A minibinder against a Pseudomonas inclusion body protein

A phenylalanine on a beta strand was the most distinctive residue of the site we will look at, a stretch of strands, loops and a little helix on an inclusion body protein from Pseudomonas. Every effect I describe came from computed structures and their computed assessment, and none was confirmed by experiment.

The target sequence: MSTDTSAPDTAVAHLLLIVDAESLLARYPQPSPAADTPTAIEPGFIFTLGGVHQPQAGDEAWNLRASIGQAFHLRGRTIALRAEHSVLIYRIALTGNDVLSPPELQVKPAQNIPTLDLENLDQPIAGTADDHFWRFTHLTPGVETFGISFMLVDTECQVLGYFQREIEVTVTEAGAP

The starting design, a helical minibinder of 68 residues: SRELEELKKEEKDLIEAIYEEAKKSNSPYKSFSESHKEKLIEKVDEAENIEQLMNLLSVIIEIIRVLQ

Folding the sequences together gives this model.
């Protein structure tokens, strides 16, 4: 696509994939131990946030309204009562053509985040936390399918299992209401 | 306890308020659906202690931050 003549100076659009880790592990007590052959999961264990909700598309799809060139940042999070699990998205495969750029993983150190100096509790120090997300951009309006592969990891960084879900992404050009 | 039930009610009220904002024209919360609301409310009801409710609150706050 050689004619996208101006990158918009628009804010990045943010997307979340939220995984109900406790329910997923209960349903799949022996999920795949191999990243190359993740367990394909049934509907009902994830939901998607960001973009516009379209009732006829269901609760596990993205509907994006975007100018050509607009960037998206996609993050995975769990919805867990005990904070025992993390979701790490390790692969996003596209099945369509030229609607969205290939998603690329980015890891960015967080900005300084004030915290307590554990040796001087009445003074702040700067802390940092890494951020990671998958970045892609709008190329042409249309429909893509993301094959999203993620792992669930415990607090000791042990992989509990590898999972995969195909998610439809519909992108329309931003325009008049 | 009474504190647990009061916090559950407050978190459910917050979730309902997000959904009411999502229904407004041009809301940044347009992707937040009734089924998303119902799932979060179900998780609040399943919580057994304050720590679990605080974990859910941090997810709710991240949803607000991302959607803005």
């Amino acid at each position: 696509m050689s004619t996208d003549t101006s990158a918009p100076d628009t804010a990045v659009a943010h997307l979340l994939l939220i995984v109900d880790a406790e329910s997923l592990l209960a349903r799949y007590p022996q999920p795949s131990p191999a990243a190359d052959t993740p367990t394909a999961i049934e509907p009902g264990f994830i939901f998607t946030l960001g973009g516009v909700h379209q009732p006829q598309a269901g609760d596990e799809a993205w509907n994006l309204r975007a100018s050509i060139g607009q960037a998206f940042h996609l993050r995975g999070r769990t919805i867990a009562l005990r904070a025992e699990h993390s979701v790490l998205i390790y692969r996003i495969a596209l099945t369509g053509n030229d609607v969205l750029s290939p998603p690329e993983l980015q890891v960015k150190p967080a900005q300084n985040i004030p915290t307590l100096d554990l040796e001087n509790l009445d003074q702040p120090i700067a802390g940092t936390a890494d951020d990671h997300f998958w970045r892609f951009t709008h190329l042409t309006p249309g429909v893509e399918t993301f094959g999203i592969s993620f792992m669930l990891v415990d607090t000791e960084c042990q992989v509990l299992g590898y999972f995969q879900r195909e998610i439809e992404v519909t992108v329309t050009e931003a325009g008049a209401p | 306890s009474r504190e647990l039930e009061e916090l559950k009610k407050e978190e459910k009220d917050l979730i309902e308020a997000i959904y009411e904002e999502a229904k407004k024209s041009n809301s940044p919360y347009k992707s937040f659906s009734e089924s998303h609301k119902e799932k979060l409310i179900e998780k609040v009801d399943e919580a057994e202690n304050i720590e679990q409710l605080m974990n859910l609150l941090s997810v709710i706050i991240e949803i607000i931050r991302v959607l803005q």

This design had no reliable predicted placement on the target. Each mutant was made from the best design so far, which I will call the baseline, and compared with it. Mutations always refer to the binder.

1. Y29W left the design an about equally good binder in the prediction. It exchanged one aromatic loop residue for a larger one, but neither version settled on the target, so there were no contacts to interpret. We stayed with the starting design.

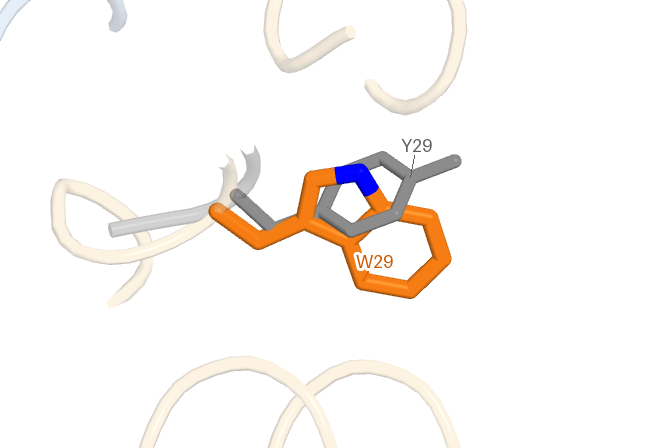
Y29W, with the old side chain in gray and the new in orange; target residues, blue in these close-ups, were too distant to draw here. These views use one predicted model apiece and draw its polar contacts as dashes; the text goes by what most predictions agree on, which may be fewer bonds.

2. With E46A and E62R in place, predicted engagement of the target was worse than for the baseline. Together they removed an acid from helix 2 and reversed a charge on helix 3. With the binder's position still uncertain, no contact could explain the loss, and both were dropped.

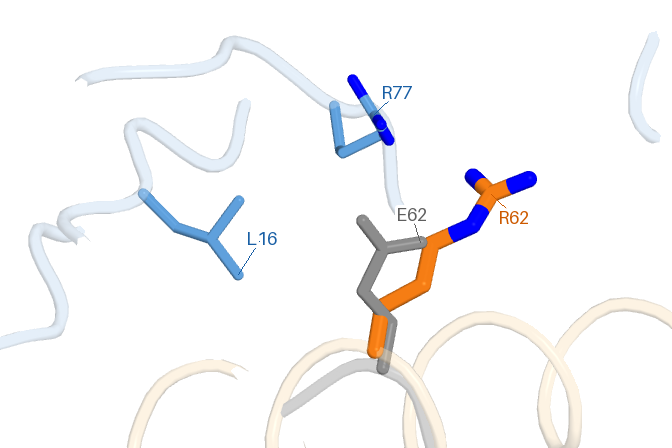
E62R, with target residues L16 and R77.

3. With H36L, the binder was predicted to outbind the baseline by a wide margin. The histidine version had no dependable placement, whereas the leucine, on helix 2, nestled against the target's F47, our phenylalanine, and nearby L49. Those strand residues offered a greasy surface, and I infer that an aliphatic side chain suited it better than a polar imidazole. This became the baseline.

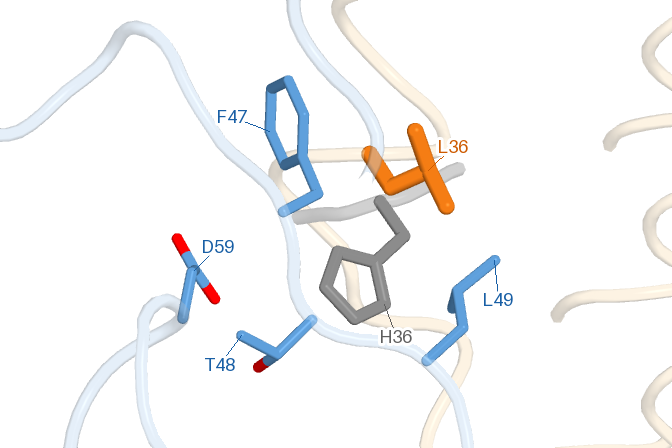
H36L, with target residues F47, T48, L49 and D59.

4. When L67I was modeled, the complex was destabilized. Both side chains, near the end of helix 3, rested on the target's L49, so the contacts did not explain the difference. Isoleucine branches closer to the backbone, which may have suited this spot less well. Leucine stayed.

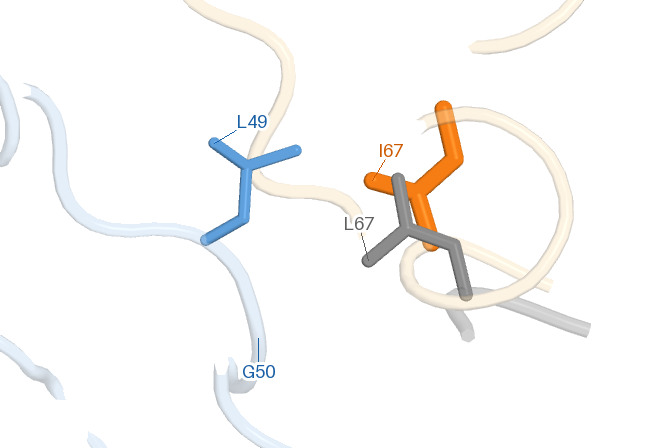
L67I, with target residues L49 and G50.

5. Against the target, the M54K form was predicted to perform on a par with the baseline. The methionine on helix 3 had only grazed the target's L116, while the lysine lay against L118, presumably through its hydrocarbon stem. That new contact brought no clear benefit, and we kept methionine.

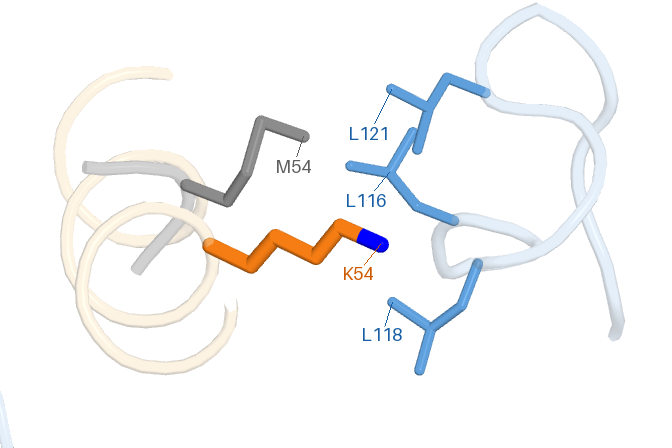
M54K, with target residues L116, L118 and L121.

6. E11L, K30R and S35K together left predicted binding about where it was. Position 11, on helix 1, had no lasting target contact either way. The loop arginine leaned on the target's V52, where lysine had only brushed V52 and H53. On helix 2, K35 skimmed the target's F47 and gave up the serine's hydrogen bond to D59. The binder's S33 also lost its bond to D59, and its E46 came near the target's like-charged E22. Gains and losses may have canceled, and none of these mutations was adopted here.

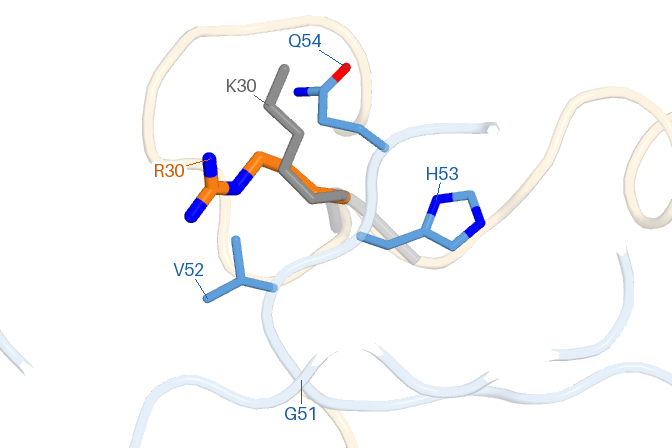
K30R, with target residues G51, V52, H53 and Q54.

7. With K30R, M54E and S58K in place, the target was engaged about as well as by the baseline in the model. R30 settled against the target's V52 and H53, E54 lost the methionine's faint touch on L116, and position 58 stayed clear of the target. Position 54 had now taken either charge with little apparent effect, suggesting a peripheral role. The baseline stood.

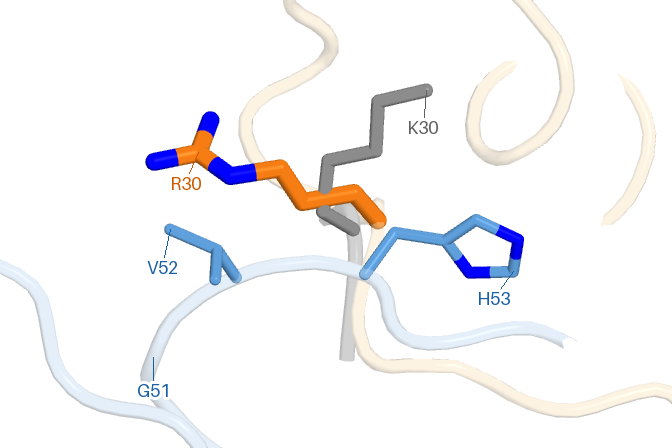
K30R, with target residues G51, V52 and H53.

8. With E48Y, N55P and V66Q, the binder was predicted to underperform the baseline badly. In a loop, the binder's salt bridge to the target's R82 became a hydrogen bond from tyrosine. On helix 3, proline sat against the target's A83, losing the asparagine's hydrogen bond to the L81 backbone. Q66 kept the valine's packing with the target's H14 and L16 and added hydrogen bonds to H14 and R75, while the binder's E46 again approached E22. Proline inside a helix is a natural suspect, since it lacks a backbone amide hydrogen, but the mutations were never separated. All were discarded.

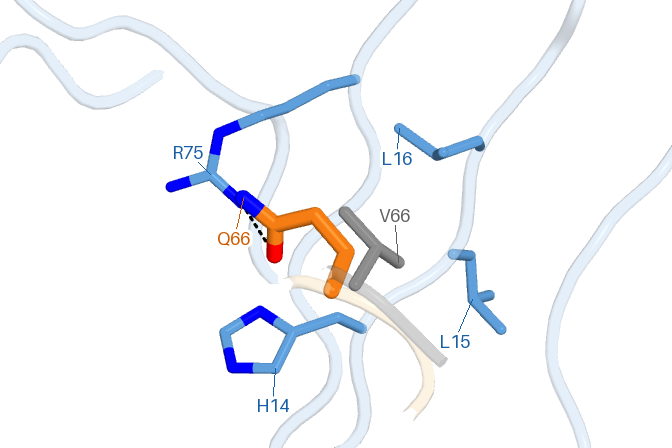
V66Q, with target residues H14, L15, L16 and R75.

9. When S27G and S35K were modeled, the complex was stabilized. The loop serine at 27 had been out of contact, and glycine lightly met the target's G51, V52 and H53. K35 again skimmed F47, and the hydrogen bonds from the binder's S33 and S35 to the target's D59 disappeared. The binder's E62 gained packing with L16, its S31 lost packing with G50, and its E46 neared E22. Glycine's flexibility may have helped the loop fit, though it was never tested alone. Both mutations entered the baseline.

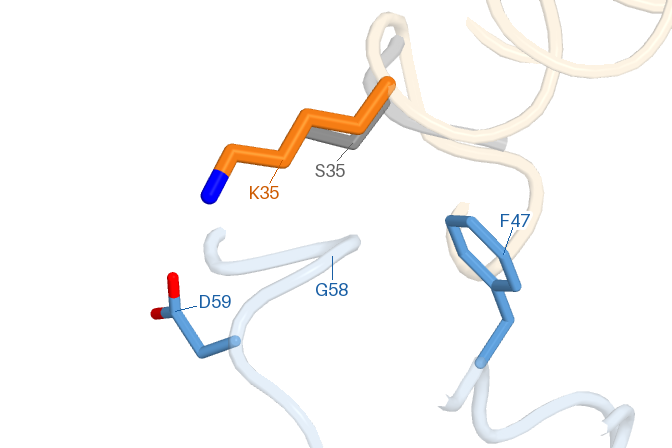
S35K, with target residues F47, G58 and D59.

10. The form carrying S31M and L36F performed worse than the baseline in the prediction. The loop serine had lain against the target's L49 and H53 and hydrogen-bonded to the G50 backbone, whereas methionine merely grazed L49. F36 reached beyond F47 and L49 to I18 and I79, but the binder shifted. Its K35 picked up the target's D59, and I63 and L67 picked up L16, while E62 lost packing with L16 and R77, and V66 with H14. Either the missing hydroxyl or the bulky ring could have been responsible. We kept neither mutation.

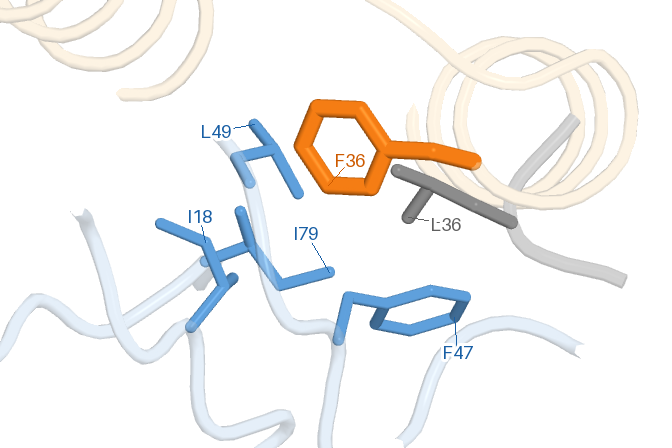
L36F, with target residues I18, F47, L49 and I79.

11. L67Y left the design a much weaker predicted binder. In this baseline the leucine only brushed the target's G50. Tyrosine pressed on L49, and the binder's S31 lost its own packing there, so the ring may have crowded out a useful neighbor. With isoleucine also having fared worse, position 67 seemed sensitive to shape, and leucine remained.

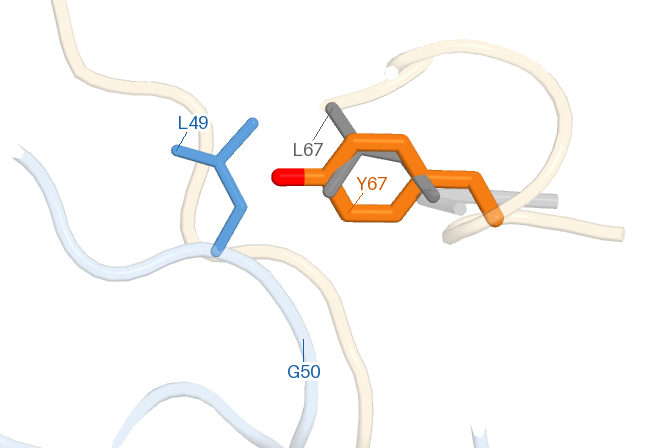
L67Y, with target residues L49 and G50.

12. With L40I in place, predicted engagement was far worse than for the baseline. The leucine on helix 2 had lightly touched the target's I79, and isoleucine made no lasting contact. The binder's S31 lost L49 and its R65 approached the target's like-charged R75, although E46 moved away from E22. Such modest changes hardly explained so large a loss; perhaps branching near the backbone disturbed the packing of the helices. The mutation was dropped.

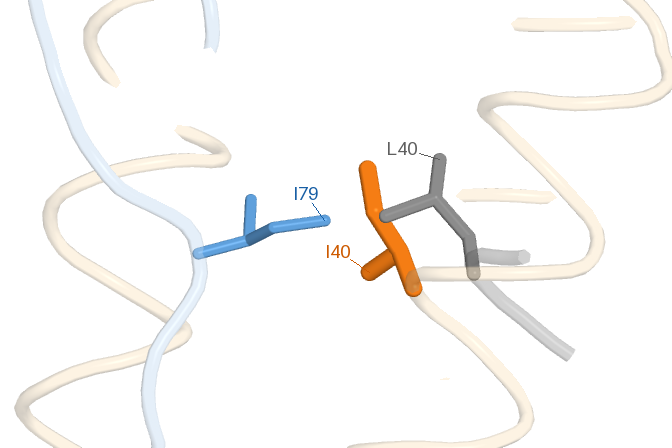
L40I, with target residue I79.

13. With F32M, the binder appeared in the model to underperform the baseline. The loop phenylalanine had just reached the target's L49, and methionine did not. The binder's K30 now lay against the target's G50 and G51, while its S31 traded L49 packing and the G50 hydrogen bond for a backbone-to-backbone bond with G51. I infer that the ring had helped hold this loop in shape. Phenylalanine stayed.

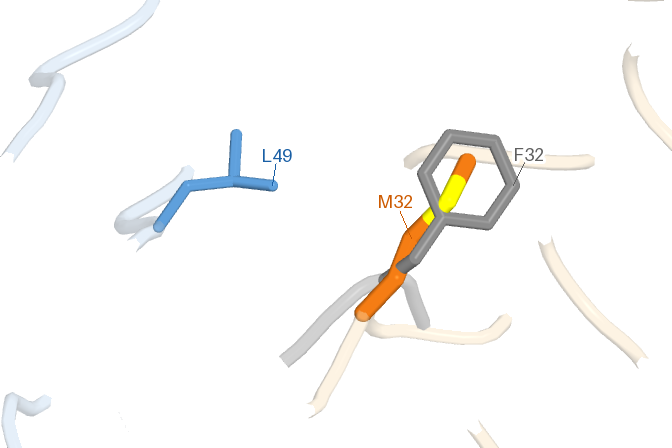
F32M, with target residue L49.

14. When S33N, K39R and V59L were modeled, the complex gained stability. Loop position 33 remained marginal, brushing the target's F47 and D59 instead of F47 and G58. On helix 2, lysine had packed with the target's D20, F47 and I79 and formed a salt bridge to D20. Arginine gave up that packing but bridged D20 and E22 and hydrogen-bonded to S23, as its broad guanidinium group allows. On helix 3, leucine packed against R77 and I79, where the shorter valine had only skimmed T78 and I79. The binder's Q52 also gained the target's R82 and V66 gained L15, while K43 left L81. Better charge pairing and fuller packing both plausibly helped, and the whole set entered the baseline.

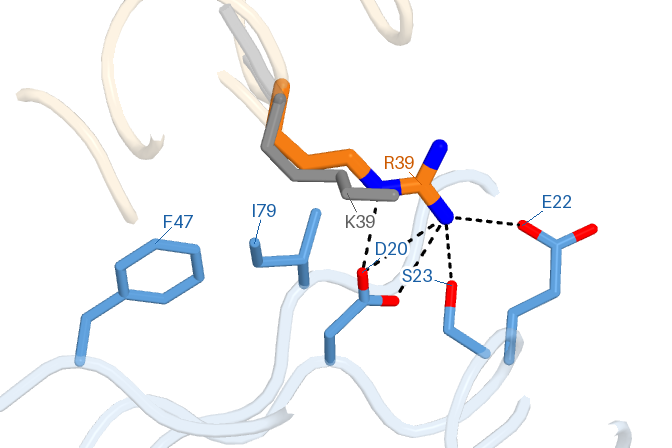
K39R, with target residues D20, E22, S23, F47 and I79.

15. The form with N33S, A47G and V66I was predicted to perform far worse than the baseline. Beforehand, the loop residues N33 and A47 had lightly touched the target, the former at F47 and D59 and the latter at L81, and V66 had packed against H14, L15 and L16. Afterward the binder had no trustworthy placement. Serine at 33 had been tolerated earlier, which cast suspicion on a looser loop at 47 or extra bulk at 66, but nothing isolated either. All were discarded.

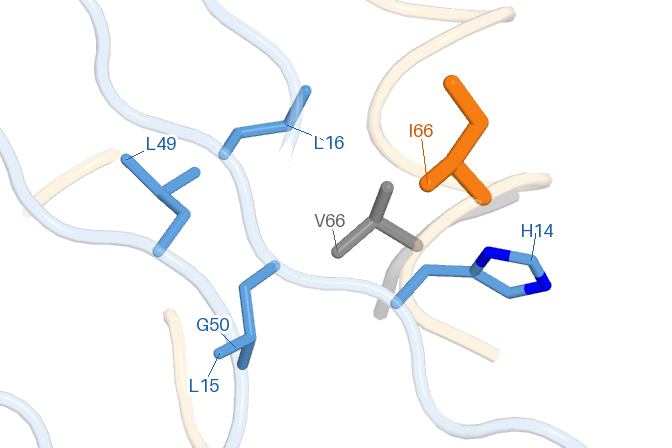
V66I, with target residues H14, L15, L16, L49 and G50.

The best design overall was therefore mutant 14, carrying S27G, S33N, S35K, H36L, K39R and V59L. Its predicted binding was far better than at the start, and its interface was modeled with confidence.

The final sequence: SRELEELKKEEKDLIEAIYEEAKKSNGPYKSFNEKLKERLIEKVDEAENIEQLMNLLSLIIEIIRVLQ

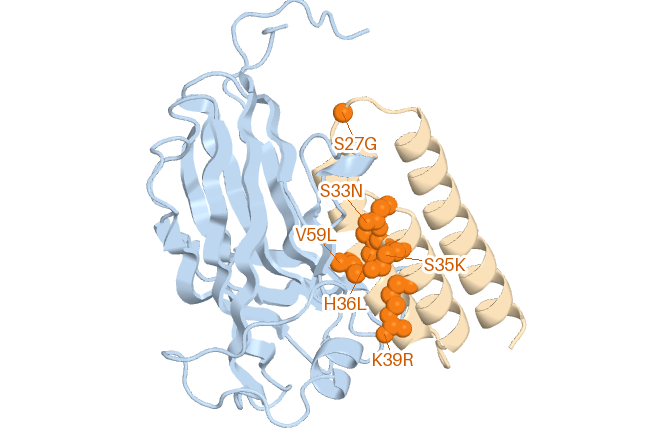
The whole final complex, with the target in pale blue, the binder in pale orange and side chains that differ from the start as orange spheres.

So what did this target want? The predictions favored, first, aliphatic cover for its hydrophobic strands. Leucine at binder position 36, against F47 and L49, was the clearest case. Leucines at 40 and 59 covered the target's I79, and another at 56 met L81, while the binder's I63 lay on I18 and L49 and its V66 on H14, L15 and L16.

Around that core, the favored design had polar partners: arginine at 39 and lysine at 43 for the target's acidic D20 and E22 patch, glutamate at 62 for R77, and asparagine at 55 and serine at 31 for the backbone of L81 and G50. The binder's E46 remained an unresolved like-charge neighbor of E22.

The predictions argued against isoleucine at 40 or 67, tyrosine at 67 and methionine at 32, and, less certainly because they came in combinations, against proline at 55 and larger side chains at 31, 36 and 66. Added contacts often brought no benefit, and the models seemed to favor side chains that fitted without displacing their neighbors.